# Reading a nanobody interface, substitution by substitution

Our target was a putative transcriptional regulator. The site we will look at combines helical surface with an adjoining loop and a tryptophan on a strand.

Target sequence: MEIRTATEIGKCLSNQTRMQILEWLKEPEKNFPPHETLEHFNDGVCVTYIQEKAGLSQSTISTYLTNMEKCGLLISTRHGKWSYLKRNEEVIKQFTDFIS

Starting nanobody: EVQLVESGGGVVQPGGSLRLSCAASGFTLSSARNYWYRQAAGIERELIASIDRHGRTYYVDSVKGRFTISRDNSENTMYLQMNSLRAEDTGLYYCASFETDDDDDDIKASYWGQGTLVTVSS

The predicted pose of the binder on its target:
Amino acid sequence: MEIRTATEIGKCLSNQTRMQILEWLKEPEKNFPPHETLEHFNDGVCVTYIQEKAGLSQSTISTYLTNMEKCGLLISTRHGKWSYLKRNEEVIKQFTDFIS
Amino acid sequence: EVQLVESGGGVVQPGGSLRLSCAASGFTLSSARNYWYRQAAGIERELIASIDRHGRTYYVDSVKGRFTISRDNSENTMYLQMNSLRAEDTGLYYCASFETDDDDDDIKASYWGQGTLVTVSS
Repeated sequence: MEIRTATEIGKCLSNQTRMQILEWLKEPEKNFPPHETLEHFNDGVCVTYIQEKAGLSQSTISTYLTNMEKCGLLISTRHGKWSYLKRNEEVIKQFTDFIS
Repeated sequence: EVQLVESGGGVVQPGGSLRLSCAASGFTLSSARNYWYRQAAGIERELIASIDRHGRTYYVDSVKGRFTISRDNSENTMYLQMNSLRAEDTGLYYCASFETDDDDDDIKASYWGQGTLVTVSS
């Protein structure tokens, strides 16, 4: 991992809510209600469920999730009209190895 | 004229029970995902229970086994039965409803109640 990439990840993690989203996504079945259409969490959690759990404005949470995907912390998958987000475990491991 | 109105809050001793109600008007609860949140002093509001459009329920670990969410579609009202109350359950309890468009992954509309206070004190 290059120092520029690690810096971008560090900036993204400098927010309590964005850190909390990563923690929730470690155990989706424990932290979120079951999906109504895609009845598994293999590709992550529906964006609307993350927004609803956070309970902040839709625009704020949408911006947070976009930033986390852009910096490489989250992977987005689309099924039909719905977007799903999961942790990018490879990038997270590379980041923790870089700073350790 | 959409409204969510909570009721049933009050003062109760540890180990006691309360039943909260959330009456909806201007929309149908069974068409939305419905939530109870609570907010203790100095803490961000937290989701504690939900019931989806299919009647499936979810609880956070801190209330699981003690709280029960339910919905009466004929009364357009949802409930939170709170048993074995603890001091840490003290807070302002809100109901919220989120309508989503089946053709869209965004929240179409969100509705929030004003909250009802629950105090658990010895």

All structures and outcomes here were predicted, and none was measured. Numbering runs sequentially along each chain and follows no antibody scheme. Substitutions were always in the nanobody, and each mutant was compared with the best design so far, the template.

## 1. p.Tyr58Trp

In the predictions, p.Tyr58Trp appeared to improve binding greatly. In CDR2, the tyrosine had lain along target residues Lys30 to Pro33, hydrogen-bonding to the backbone of Lys30 and Asn31. Tryptophan covered much the same stretch and bonded to the backbone of Lys30 and Phe32. Its broader ring probably suited the phenylalanine and proline surface better. This mutant became the template.

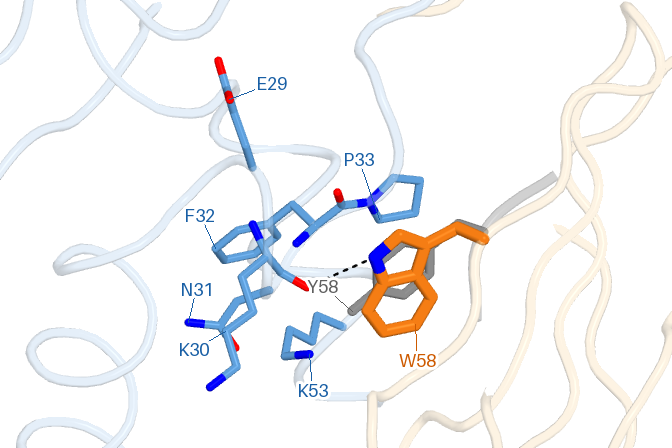
Here is p.Tyr58Trp, old side chain gray and new orange, with target residues Glu29 to Pro33 and Lys53 in blue. Dashes in these pictures mark polar contacts in a single prediction; the text goes by what most predictions agree on, which may be fewer bonds.

## 2. p.Asp105Gly

Under p.Asp105Gly, predicted binding was better. This CDR3 aspartate had packed against the target's Trp82 and hydrogen-bonded to it, whereas glycine only grazed the surface. Next door, however, the binder's Asp104 gained contacts with target His35, Glu36 and Leu38, so glycine may have let the loop settle differently. The substitution was carried forward.

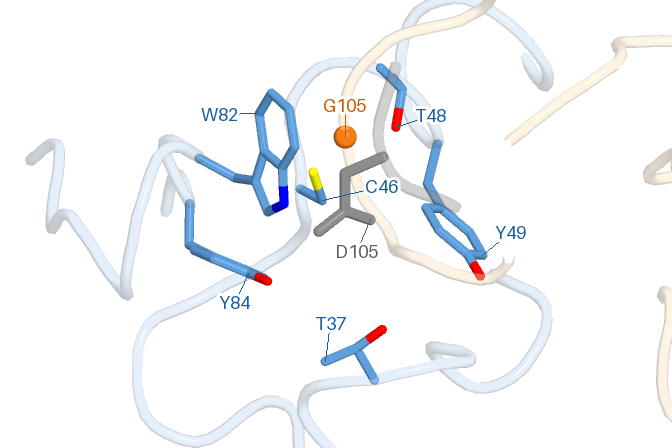
We see p.Asp105Gly near target Cys46, Thr48 and Trp82.

## 3. p.Arg33Ser

The effect of p.Arg33Ser on computed binding was a large reduction. From CDR1, arginine had formed salt bridges with target Glu36 and Glu52 while resting on Tyr49. The mutant could not be placed reliably, plausibly because serine has neither the charge nor the reach to link two glutamates.

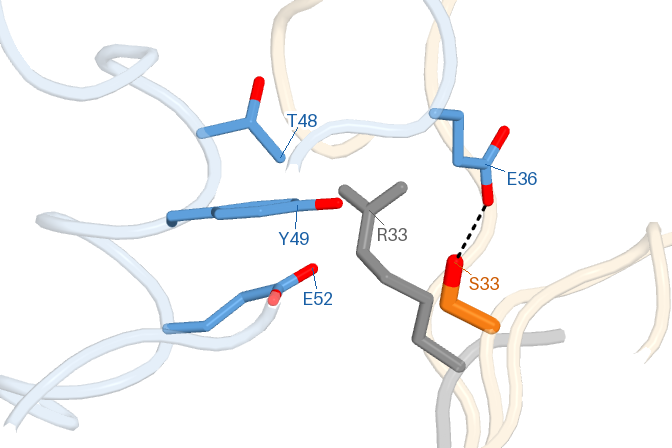
This is p.Arg33Ser among target Glu36, Thr48, Tyr49 and Glu52.

## 4. p.Asp103Gln

The p.Asp103Gln mutant was predicted to perform on par with the template. This CDR3 position traded packing against the target's Trp82 for packing against Glu36, while the binder's Asp102 took up contact with Trp82. The changes may have balanced out, and the substitution was not kept.

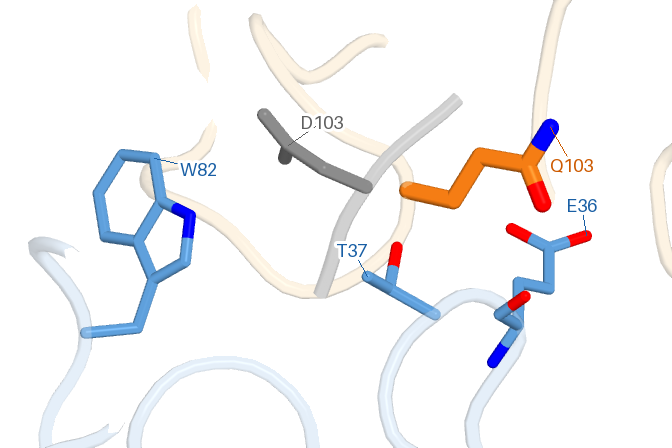
Target Glu36, Thr37 and Trp82 are drawn with p.Asp103Gln.

## 5. p.Phe98Ser

As modelled, p.Phe98Ser appeared to impair binding severely. The CDR3 phenylalanine had leaned against the target's Glu52, and with serine no convincing complex emerged. Remember that glutamate has a hydrocarbon stem for a ring to cover. The ring may also have supported CDR3 itself.

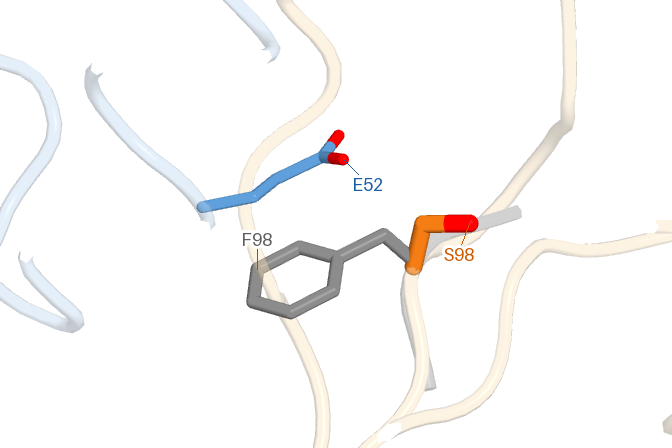
The p.Phe98Ser mutant is laid onto the template's pose beside target Glu52.

## 6. p.Arg33Ile + p.Thr100His

Under p.Arg33Ile + p.Thr100His, expected binding was far worse. Isoleucine could not replace arginine's salt bridges to target Glu36 and Glu52, while the CDR3 threonine had only brushed Glu36. The mutant's placement was uncertain. Mutant 3 makes the lost arginine the likelier cause, although histidine was not tested alone.

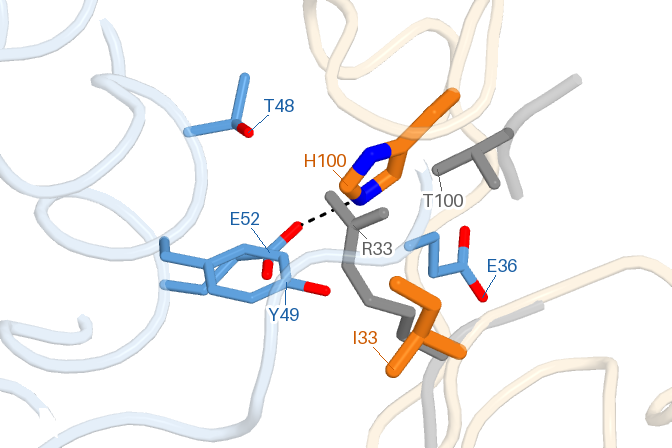
We see p.Arg33Ile + p.Thr100His with target Glu36, Thr48, Tyr49 and Glu52.

## 7. p.Tyr35Ile + p.Gly105Ser

Judged against the template, p.Tyr35Ile + p.Gly105Ser reduced predicted binding. In CDR1, isoleucine preserved tyrosine's packing against target Glu52 but lacked the hydroxyl to hydrogen-bond with it. In CDR3, serine met the target's Lys81, and elsewhere several contacts with target Glu36 disappeared. Either substitution could have contributed.

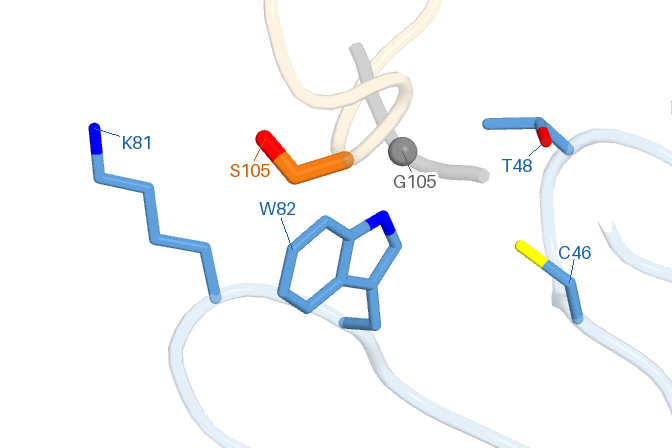
This view shows p.Gly105Ser with target Cys46, Thr48, Lys81 and Trp82.

## 8. p.Ser50Ile

The p.Ser50Ile mutant performed far worse than the template in the predictions. This CDR2 serine had made only glancing contact with the target's Pro33, yet isoleucine left no dependable binding arrangement. A residue that touches little may still occupy a spot with little room to spare.

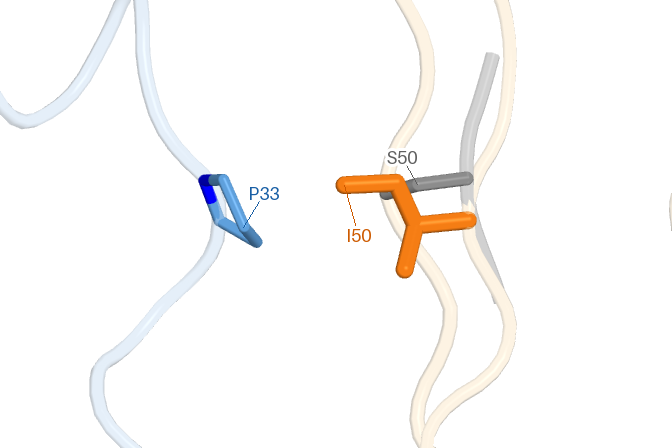
Here p.Ser50Ile is shown beside target Pro33.

## 9. p.Tyr35Asp

The substitution p.Tyr35Asp appeared to weaken computed binding sharply. Tyrosine had offered the target's Glu52 both a ring and a hydrogen bond, and the mutant had no well-defined position on the target. Aspartate offers neither, and its negative charge would probably repel that glutamate.

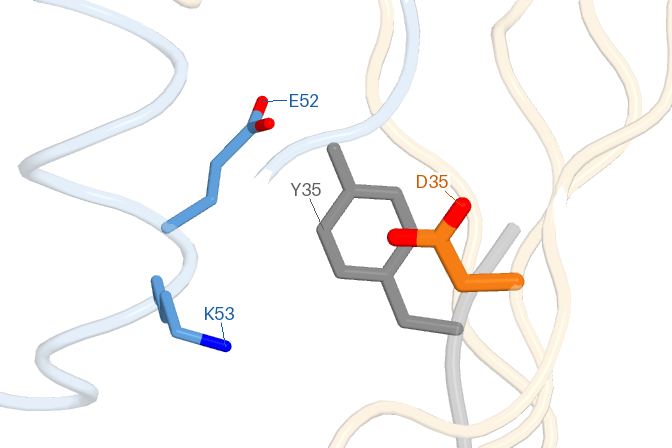
Target Glu52 and Lys53 accompany p.Tyr35Asp.

## 10. p.Trp58Tyr

Under the reversion p.Trp58Tyr, predicted binding was much worse. Tyrosine still lay against target Asn31, Phe32 and Pro33 and still made backbone hydrogen bonds, although the binder's Arg53 lost contacts with target Glu36. Together with mutant 1, this suggests that the larger ring mattered even when the local partners looked alike.

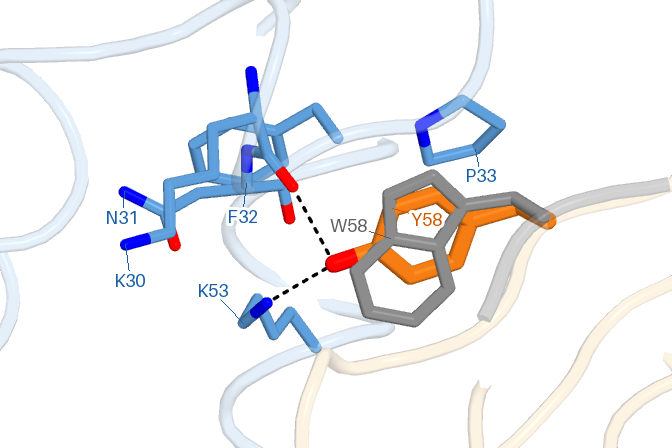
We see p.Trp58Tyr along target Lys30 to Pro33.

## 11. p.Tyr35Glu + p.Trp58Tyr

The effect of p.Tyr35Glu + p.Trp58Tyr was a steep fall in modelled binding. No trustworthy complex was available to inspect. The pair removed tryptophan from the patch around target Phe32, already costly alone, and replaced a hydrogen-bond donor to target Glu52 with a like charge, probably a further penalty.

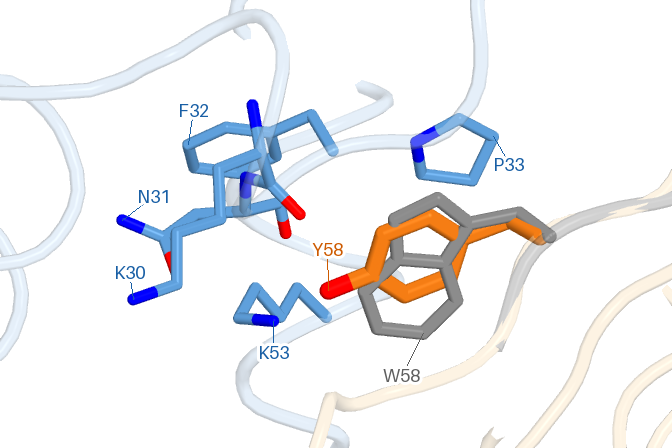
With the mutant laid onto the template's pose, p.Trp58Tyr appears beside target Lys30 to Pro33.

## 12. p.Asp106Trp

The p.Asp106Trp mutant performed about as well as the template in predicted binding. The CDR3 aspartate had touched target Trp82, whereas tryptophan reached Val47, Gln58, Ile61 and Ser62. Meanwhile the binder's Asp103 and Asp104 lost contacts, perhaps cancelling the benefit of the new packing. The template stayed as it was.

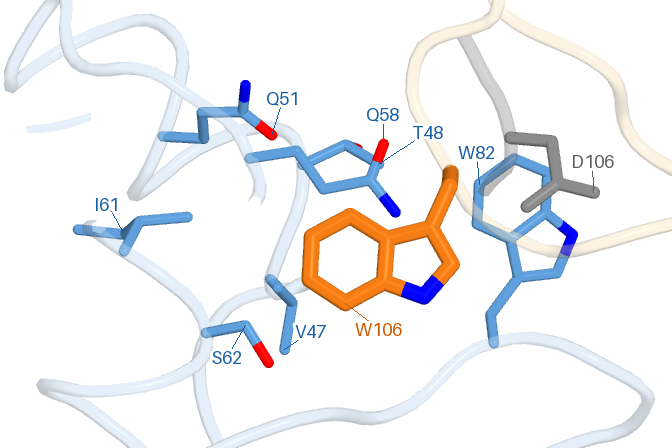
This is p.Asp106Trp with target Val47, Gln58, Ile61, Ser62 and Trp82.

## 13. p.Asp104Pro

In the models, p.Asp104Pro appeared to impair binding greatly. The CDR3 aspartate had hydrogen-bonded to the target's backbone from Glu36 to Leu38, to Tyr84 and, through its own backbone, to Thr48. Proline merely rested against target Cys46 and Trp82. The lost bonds may have mattered, and so may proline's constraint on the loop's shape.

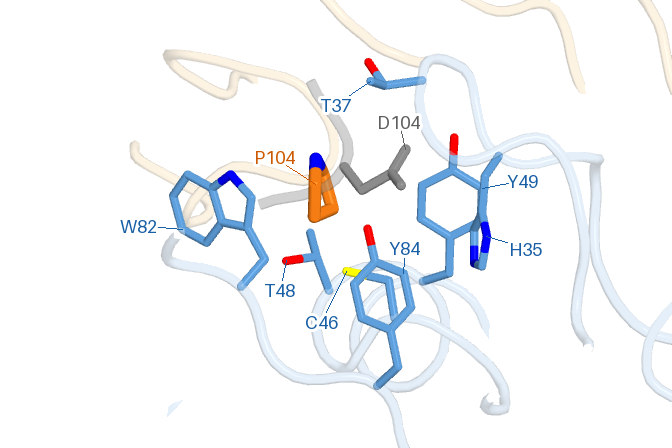
Here p.Asp104Pro appears with target Cys46, Thr48, Trp82 and Tyr84.

## 14. p.Trp58Pro + p.Phe98Tyr

Under p.Trp58Pro + p.Phe98Tyr, computed binding was far worse. Proline removed the ring that had covered target Asn31 to Pro33, and tyrosine added a hydroxyl to the ring beside target Glu52. The mutant could not be positioned with confidence. Losing tryptophan seems explanation enough, so we cannot judge the tyrosine separately.

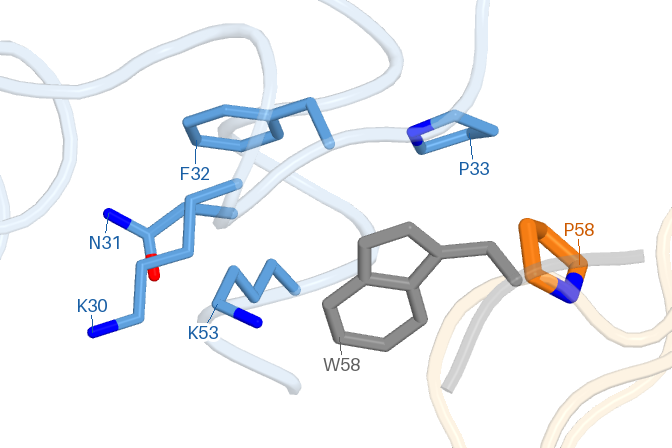
Target Lys30 to Pro33 and Lys53 are drawn with p.Trp58Pro.

## 15. p.Tyr35Ser

Relative to the template, p.Tyr35Ser brought a large reduction in expected binding. Serine made no lasting contact where tyrosine had held target Glu52, and the binder's Arg33 lost its salt bridge to target Glu36. A hydroxyl was apparently of little use without the ring to carry it into range.

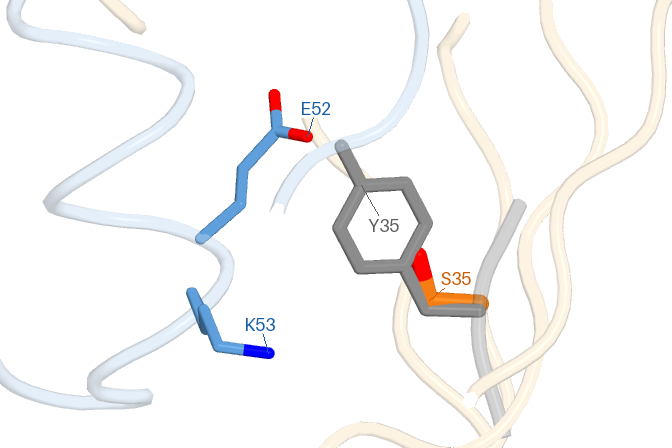
We see p.Tyr35Ser with target Glu52 and Lys53.

## 16. p.His54Lys + p.Asp104Thr

The p.His54Lys + p.Asp104Thr mutant was predicted to perform far better than the template. In CDR2, histidine had simply rested on target Glu36. Lysine kept that contact, hydrogen-bonded to the Glu36 backbone and formed a salt bridge with target Glu39, a sensible match for an acidic loop.

Threonine gave up aspartate's whole network and only skimmed target Lys81, while the binder's Thr100 and Asp102 settled against target Trp82. So that network was dispensable here, hinting that proline itself had been part of the trouble in mutant 13. Neither substitution was tested alone, and both were carried forward.

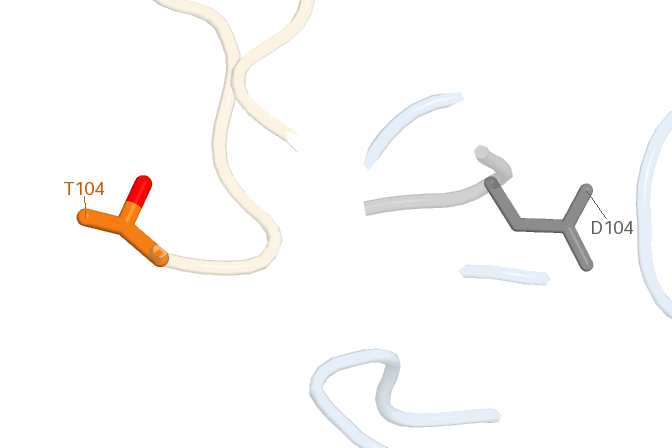
For p.Asp104Thr, the old binder is laid onto the new pose, with no target residue close enough to draw.

## 17. p.Ser50Arg + p.Ile107Val

Together, p.Ser50Arg + p.Ile107Val appeared to impair predicted binding severely. Unlike serine, arginine packed against target Pro33 and Tyr49 and hydrogen-bonded to Tyr49 and the Pro34 backbone. Yet the binder's Asp52 and Arg53 lost contacts with target Glu36. In CDR3, valine retained target Thr48 and Gln51 but no longer reached Glu52 or Gln58. Crowding by arginine, reduced packing by valine, or both could explain the result.

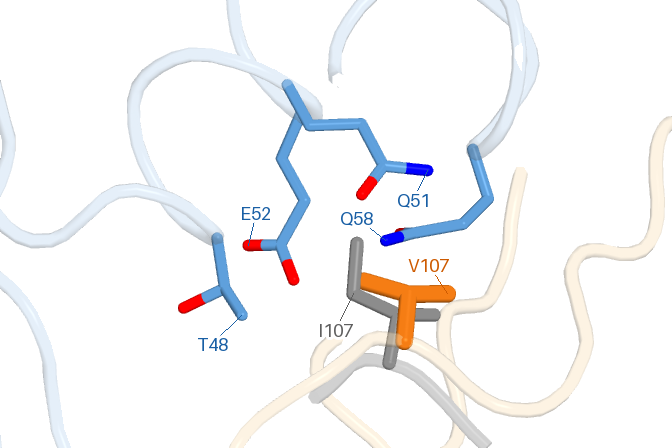
This is p.Ile107Val with target Thr48, Gln51, Glu52 and Gln58.

## The resulting design and its lessons

The best design was mutant 16, carrying p.His54Lys + p.Tyr58Trp + p.Asp104Thr + p.Asp105Gly. It was predicted to bind far better than the start, with a confidently modelled interface.

Final nanobody: EVQLVESGGGVVQPGGSLRLSCAASGFTLSSARNYWYRQAAGIERELIASIDRKGRTWYVDSVKGRFTISRDNSENTMYLQMNSLRAEDTGLYYCASFETDDDTGDIKASYWGQGTLVTVSS

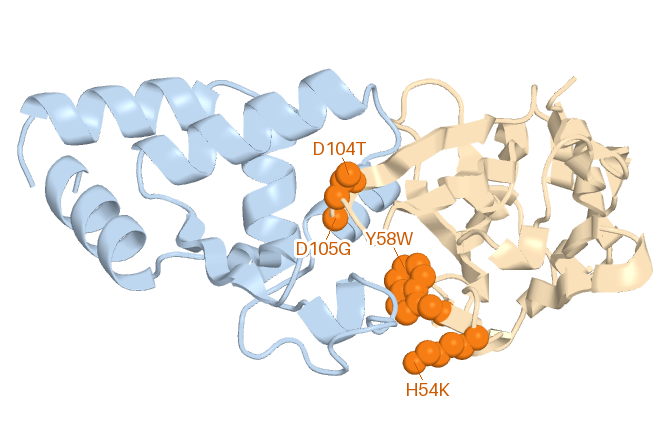
The whole final complex shows the target in pale blue, the binder in pale orange and the side chains that differ from the start as orange spheres.

So what does this target want? The predictions favored positive side chains facing its glutamates. The binder's Arg33 bridged target Glu36 and Glu52, its Arg53 paired with Glu36, and its Lys54 and Arg56 paired with Glu39. They also favored aromatic rings: the binder's Trp58 over target Asn31 to Pro33, and its Tyr35 and Phe98 against target Glu52, with the tyrosine supplying a hydrogen bond.

In CDR3, the favored design had flexible glycine at 105, hydrophobic isoleucine at 107 and threonine at 104, the last tested only alongside Lys54. Positions 103 and 106 each tolerated a substitution without benefit. The predictions argued against bulk at binder position 50, proline at 104, short or acidic side chains at 35, and giving up Arg33, Trp58 or the ring at 98.